Client: The target is Sm protein F: MASAMPVNPKPYLNSLTGKSVLVKLKWGQEYRGYLVSLDSYMNIQLANAEEYFGGHYSGNLGEVLIRCNNILYIKGLEDDDEENESKE

The starting antibody Fv, numbered sequentially along each chain, is: VH: QVQLVQSGAEVKKPGASVKVSCKAFGYTNTVSMIHWVRQAPGQGLEWVGWIILSYDVTRYAQKFQGRVTMTRDTSISTAYMELSRLRSDDTAVYYCARQVLGPFANYLEYWGQGTMVTVSS VL: DIQMTQSPSSVSASVGDRVTIACQASQSVLNHLNWYQQRPGKAPQLLIYKGSILASGVPSRFSGSGSGTDFTLTINSLQPEDFATYYCQQTYGTERTFGGGTKLEIK

Predicted structure:
Amino acid sequence: MASAMPVNPKPYLNSLTGKSVLVKLKWGQEYRGYLVSLDSYMNIQLANAEEYFGGHYSGNLGEVLIRCNNILYIKGLEDDDEENESKE
Amino acid sequence: QVQLVQSGAEVKKPGASVKVSCKAFGYTNTVSMIHWVRQAPGQGLEWVGWIILSYDVTRYAQKFQGRVTMTRDTSISTAYMELSRLRSDDTAVYYCARQVLGPFANYLEYWGQGTMVTVSS
Amino acid sequence: DIQMTQSPSSVSASVGDRVTIACQASQSVLNHLNWYQQRPGKAPQLLIYKGSILASGVPSRFSGSGSGTDFTLTINSLQPEDFATYYCQQTYGTERTFGGGTKLEIK
């Protein structure tokens, strides 16, 4: 099930704390890591973050701080679309 | 292989505090989430909260907010749960458990043996 | 807060029987639902995650189904080691709440 940024995203982000997430930036980068925390401005901290660009793994950056204004969307990796993966 | 070993049984009086430890062996990942789950005698499992050890970030069940504190000492790979202002209905076995280290699931993979905490006058 | 209701609270069955245990969430948890087995005197162990996926080493006689609010654990052809208490757990919400448990007894 595809996710979209909710109108009030803070309750949604709080439910993802302590879970693996995928963060898509407006600029094309993807990060996959554990959502450790978020601040009052919804900037997020990821741990064990892996970077992907154009679907290609770019490396493990460890800890990443992402400002909310760069975020296109966030979703739990648990909810990744298995149907799209199975068509490959 | 990961193993979680907890501190021994405790007997406490109402109003006291208890601090239970959970030491991890075989741990190799910097991102570790330890959950605490309790079970009163003859009753079901009750989630207490979790801590992310490397970042000292916690989440507590609302029922325990204000009475529970989860901490850690990463130098000895140990998580702690402290419960204050104990009541008789806090009598339970307290388990620690580690969340699976994987991107696609959030289940409790490894469990400690449990610590019996008895609260009686 | 998401409440999990299990039924029945206990069931008596014989070796070889098929047993079905239900778990109902107070709101949709998608497939974010785990099943654990707890043998007497032991810590719980994972059986099923994401509603239906068997954990490593779990016998194929166990199966899970459902999504949203209604979930089922089925044990086909009960074995002596299956007499235990079974718990569901949702991980969709901020609190990772358990159901009340179902005790599976011999007879």

Consultant: All structures and binding effects here are computed rather than measured, and may be mistaken.

Client: VH Tyr55 in CDR-H2 rests against target Val36, Gln45 and Ala47. Does p.Tyr55Ile make the binder stickier?

Consultant: No, it is predicted to be far less sticky. No reliable pose emerges, but isoleucine probably cannot cover this patch as a broad ring does.

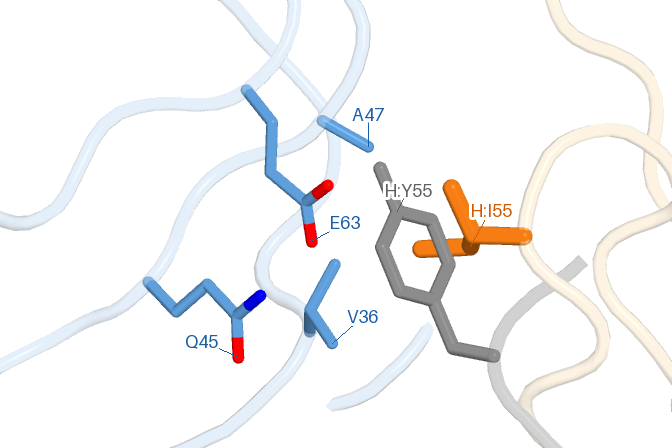
VH p.Tyr55Ile, with the old side chain gray, the new one orange, and target Val36, Gln45, Ala47 and Glu63 blue. Dashes in these pictures mark polar contacts in a single prediction; some don't hold up in repeat predictions, and the text doesn't count them.

Client: VL His32 in CDR-L1 touches target Glu78 and hydrogen-bonds to Asp79. What does p.His32Arg do to the strength of the complex?

Consultant: It greatly weakens the modelled complex, leaving its geometry uncertain. Arginine's charge should suit this acidic stretch, so its length may be the problem.

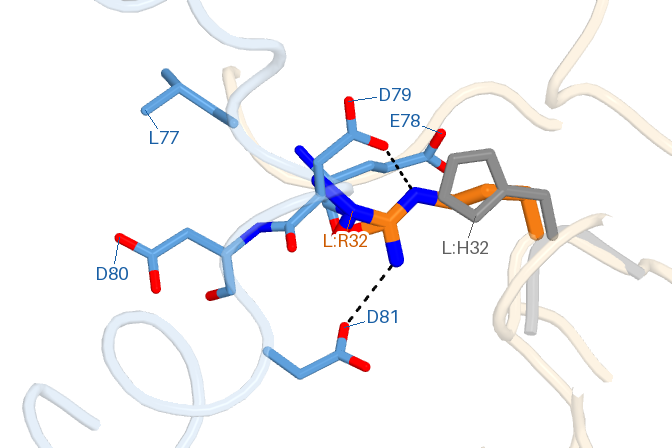
VL p.His32Arg near target Glu78, Asp79, Asp80 and Asp81.

Client: Does replacing the same histidine with serine, VL p.His32Ser, disrupt association?

Consultant: No, predicted association is about the same. Serine hydrogen-bonds to target Glu78 and Asp79, suggesting that a small polar group suffices. The parent sequence keeps histidine.

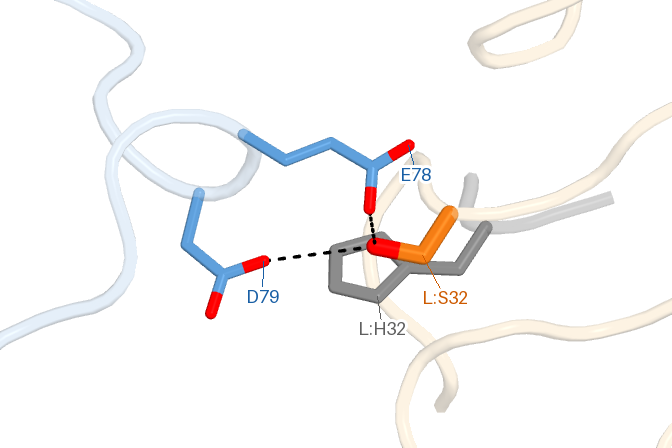
VL p.His32Ser with target Glu78 and Asp79.

Client: VL Thr91 in CDR-L3 hydrogen-bonds through its backbone to target Lys19. Does p.Thr91Asp tighten or loosen the modelled complex?

Consultant: It loosens it, with no dependable pose. Threonine may help shape the loop, and nearby target Glu78 could also repel aspartate.

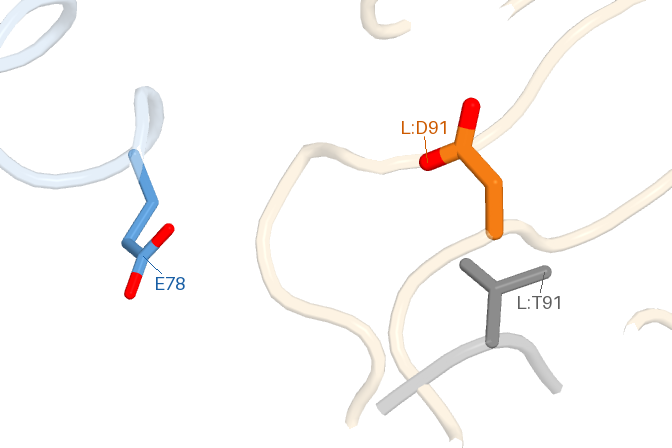
VL p.Thr91Asp beside target Glu78.

Client: VH Asn106 in CDR-H3 lies against target Lys19 and hydrogen-bonds to Glu78. Suppose I claim p.Asn106Trp binds better than the parent sequence. Do you agree?

Consultant: I disagree; predicted binding is far worse. The new contacts are uncertain, but tryptophan is probably too bulky for this polar spot.

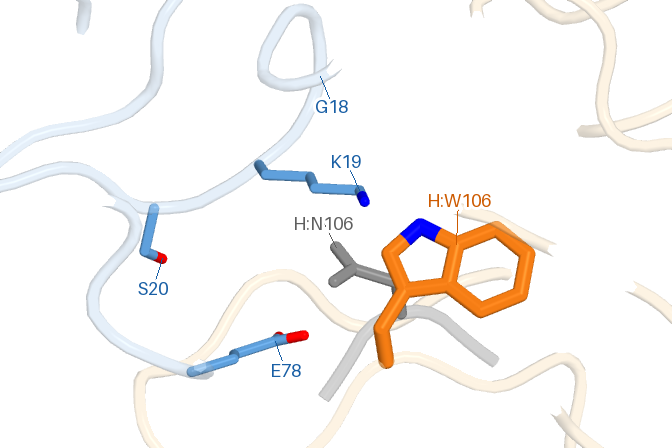
VH p.Asn106Trp near target Lys19 and Glu78.

Client: Back at VL Thr91, with its backbone bond to target Lys19, does p.Thr91Ser make the binder stickier?

Consultant: No, far less sticky in the prediction, with no trustworthy placement. Serine keeps the hydroxyl but, like aspartate, lacks threonine's branching next to the backbone, which may position the loop.

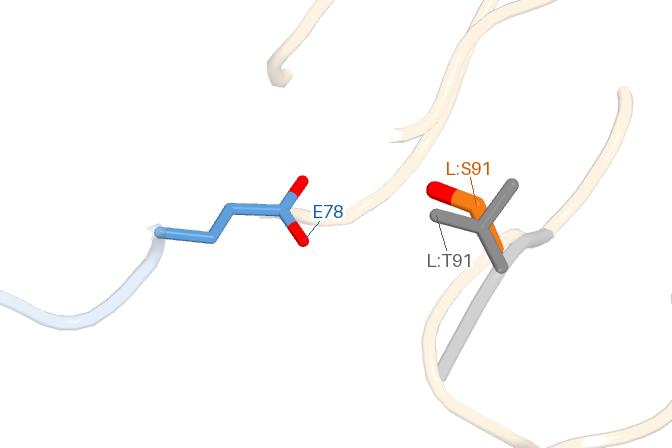
VL p.Thr91Ser laid onto the parent's pose, beside target Glu78.

Client: VH Asn106 and VL Thr91 both contact target Lys19. What does combining VH p.Asn106Asp with VL p.Thr91Lys do to the complex's strength?

Consultant: Predicted strength falls sharply, and no clear pose emerges. New charges may fit poorly around target Lys19 and Glu78, though losing threonine could be enough. Neither edit can be singled out.

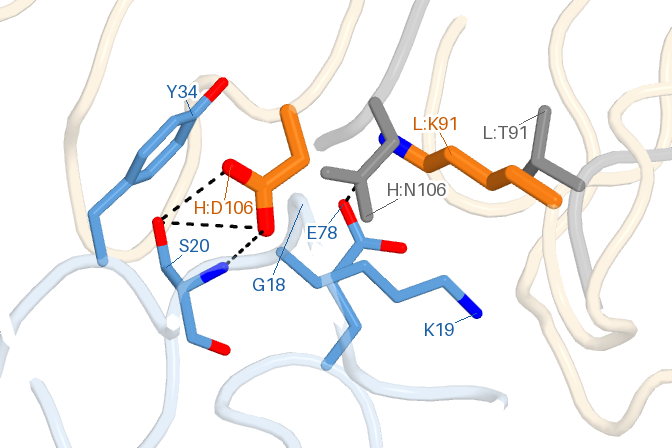
VH p.Asn106Asp and VL p.Thr91Lys around target Lys19 and Glu78.

Client: In CDR-H3, VH Gly102's backbone bonds to target Ser20, and VH Phe104 leans on target Leu77. Do p.Gly102Leu and p.Phe104Gly together disrupt association?

Consultant: Yes, modelled association suffers. Both new residues make backbone hydrogen bonds to target Ser20, and VH Leu102 adds one to target Tyr34. These apparently cannot compensate for the loop's lost hydrophobic packing against target Leu77.

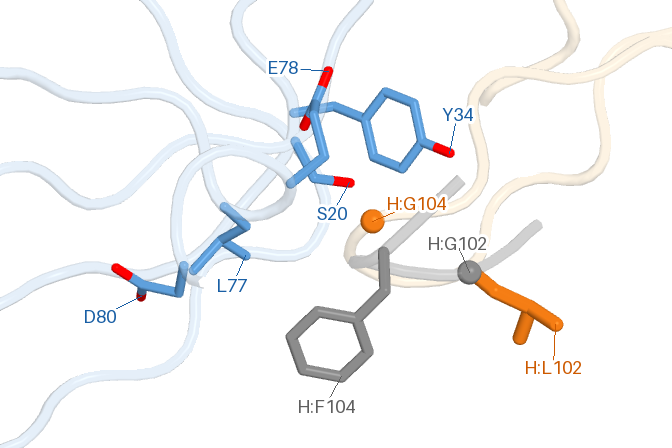
VH p.Gly102Leu and p.Phe104Gly with target Ser20, Tyr34 and Leu77.

Client: VL Thr94 in CDR-L3 grazes target Asn14 and Ser15. Does VL p.Thr94Ser, paired with VH p.Phe104Gly, tighten or loosen the computed complex?

Consultant: It loosens it. VL Ser94 settles against target Ser15, but VH Gly104 only skims target Glu78, which VL Lys50 stops touching. Both variants lacking phenylalanine lose packing against target Leu77, implicating the ring without isolating it.

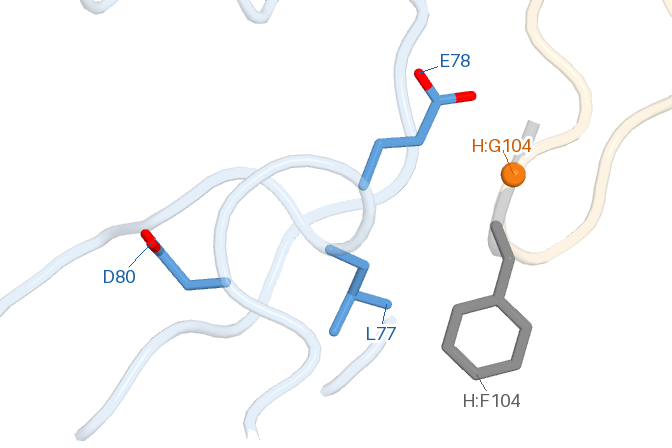
VH p.Phe104Gly near target Leu77, Glu78 and Asp80.

Client: VH p.Asn106Ser shortens the residue touching target Lys19 and Glu78. Would you agree that this variant binds better?

Consultant: Agreed, it is predicted to bind better and becomes the parent sequence. Serine keeps the hydrogen bond to target Glu78, while this position and VL Arg96 stop pressing on target Lys19. VH Phe104 also gains contact with target Glu85. Relief of crowding is plausible and fits the tryptophan result.

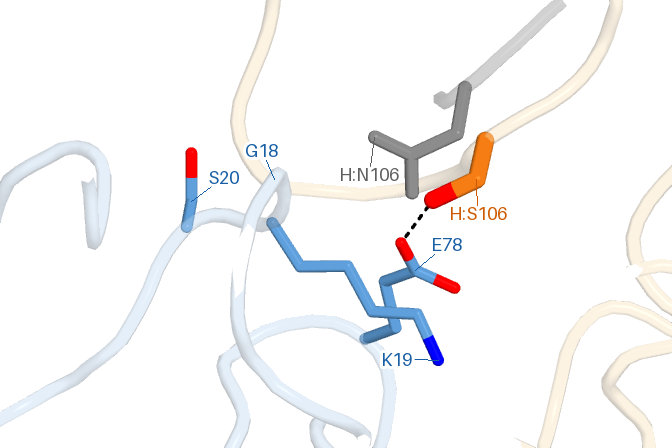
VH p.Asn106Ser with target Lys19 and Glu78.

Client: VL Arg96 in CDR-L3 sits near target Lys19, another positive charge. Does p.Arg96Gly make the binder stickier?

Consultant: No, it is expected to be much less sticky, and its pose is unresolved. The contacts don't explain this; perhaps arginine supports the loop while glycine leaves it too flexible.

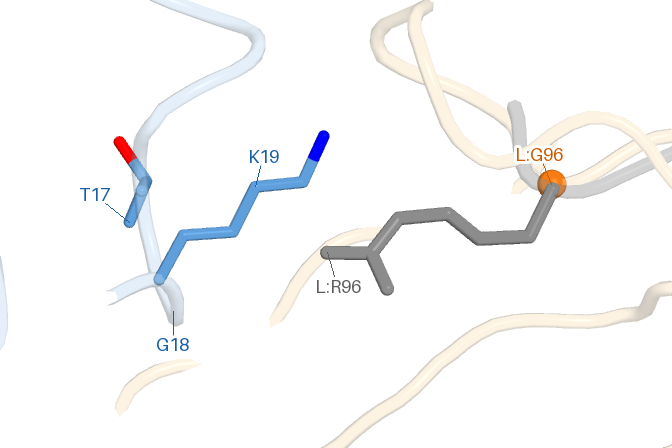
VL p.Arg96Gly near target Thr17, Gly18 and Lys19.

Client: VH Tyr55 now covers target Val36, Gln45, Ala47 and Glu63. What does p.Tyr55Glu do to the complex's strength?

Consultant: It greatly weakens the predicted complex. Glutamate still touches target Ala47 and Glu63 and bonds to Asn48's backbone, but abandons Val36 and Gln45. Losing the ring probably hurts again, compounded by repulsion from target Glu63.

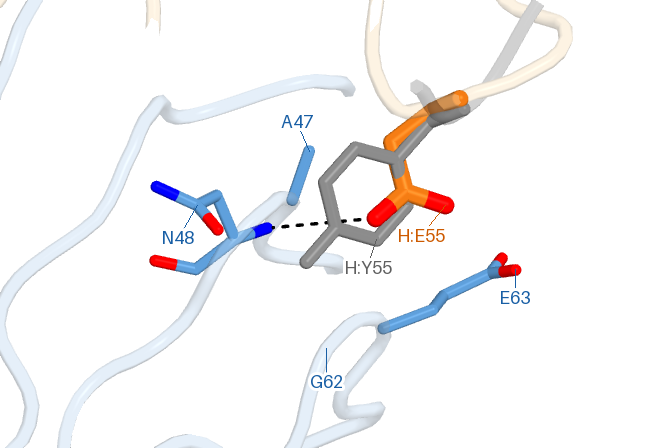
VH p.Tyr55Glu near target Ala47, Asn48 and Glu63, with the parent laid onto the variant's pose.

Client: VL Ile53 in CDR-L2 just brushes target Glu82. Does p.Ile53Lys disrupt association?

Consultant: No, computed association is essentially unaffected. Lysine only grazes target Glu83, probably too loosely for its charge to matter. The edit is not kept.

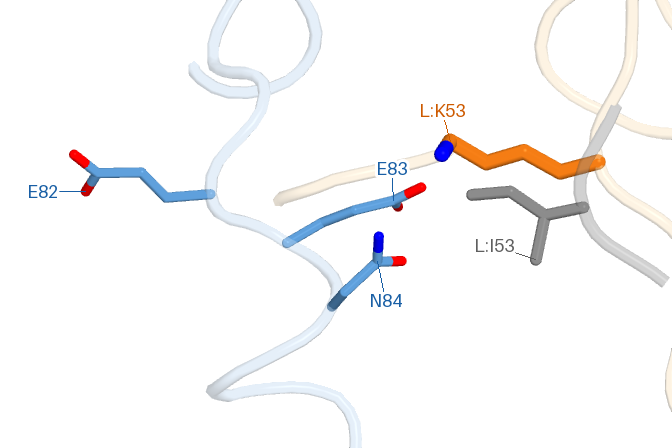
VL p.Ile53Lys near target Glu82, Glu83 and Asn84.

Client: VH Ser54 in CDR-H2 has no lasting target contact, and VH Pro103 in CDR-H3 now skims target Ser20, Leu77 and Glu78. Do p.Ser54Asn and p.Pro103Ser together tighten or loosen the complex?

Consultant: Neither; modelled binding is about equal, so the parent sequence stays. VH Asn54 remains unengaged, VH Ser103's backbone bonds to target Ser20, and VH Met33, Gln99 and Leu101 gain contacts with target Tyr34. Losing proline's rigidity might offset those gains.

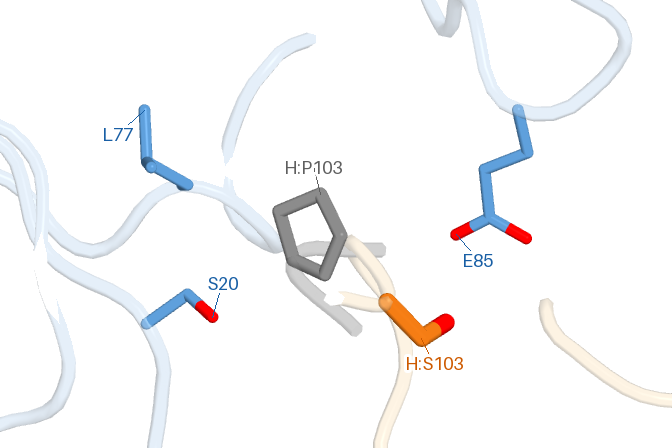
VH p.Pro103Ser with target Ser20, Leu77 and Glu85.

Client: VH Val57 in CDR-H2 lightly touches target Val36, and VH Gly102 now only brushes target Ser20. I claim p.Val57Thr plus p.Gly102His makes a better binder. Agree or disagree?

Consultant: Agree; predicted binding improves, and both edits are kept. VH Thr57, shaped like valine but bearing a hydroxyl, hydrogen-bonds to target Val36's backbone. VH His102's own backbone bonds to target Tyr34. VH Arg59, Leu101 and Phe104 gain contacts with target Asn14, Tyr34 and Leu77 respectively, while the phenylalanine leaves target Glu85. Either edit, or both, may seat the loops better.

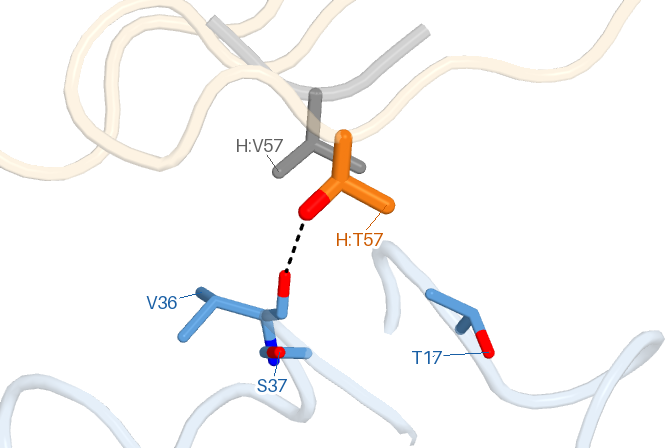
VH p.Val57Thr with target Thr17, Val36 and Ser37.

Client: Which design is best overall?

Consultant: The one carrying VH p.Val57Thr, p.Gly102His and p.Asn106Ser. It is predicted to bind far better than the start, with moderate confidence in its interface: VH: QVQLVQSGAEVKKPGASVKVSCKAFGYTNTVSMIHWVRQAPGQGLEWVGWIILSYDTTRYAQKFQGRVTMTRDTSISTAYMELSRLRSDDTAVYYCARQVLHPFASYLEYWGQGTMVTVSS VL: DIQMTQSPSSVSASVGDRVTIACQASQSVLNHLNWYQQRPGKAPQLLIYKGSILASGVPSRFSGSGSGTDFTLTINSLQPEDFATYYCQQTYGTERTFGGGTKLEIK

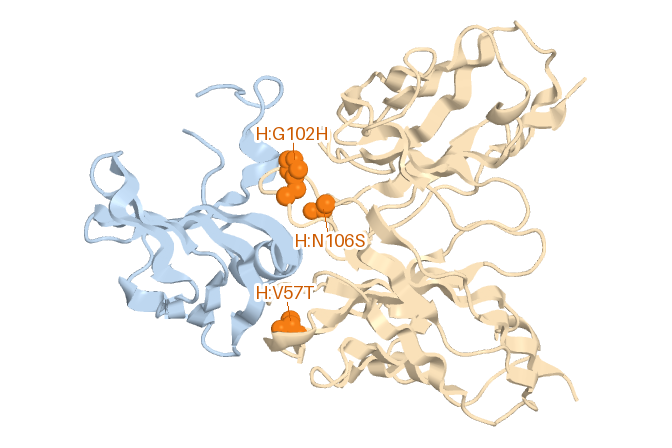
The final complex, with the target pale blue, the binder pale orange and the changed side chains as orange spheres.

Client: What does this target want from a binder?

Consultant: The predictions favor aromatic rings on its hydrophobic patches: VH Tyr55 over target Val36 and Ala47, and probably VH Phe104 on target Leu77. They favor compact hydrogen-bonding side chains facing target Glu78 and Asp79, namely VH Ser106 and either histidine or serine at VL position 32. VH Thr57 and His102 are favored as a pair, near target Val36 and Tyr34.

They also favor keeping VL Thr91 and Arg96 beside target Lys19, where even trimming threonine to serine is costly. They argue against long or bulky side chains at VH position 106 or VL position 32, an acid next to target Glu63, and choosing edits by charge alone.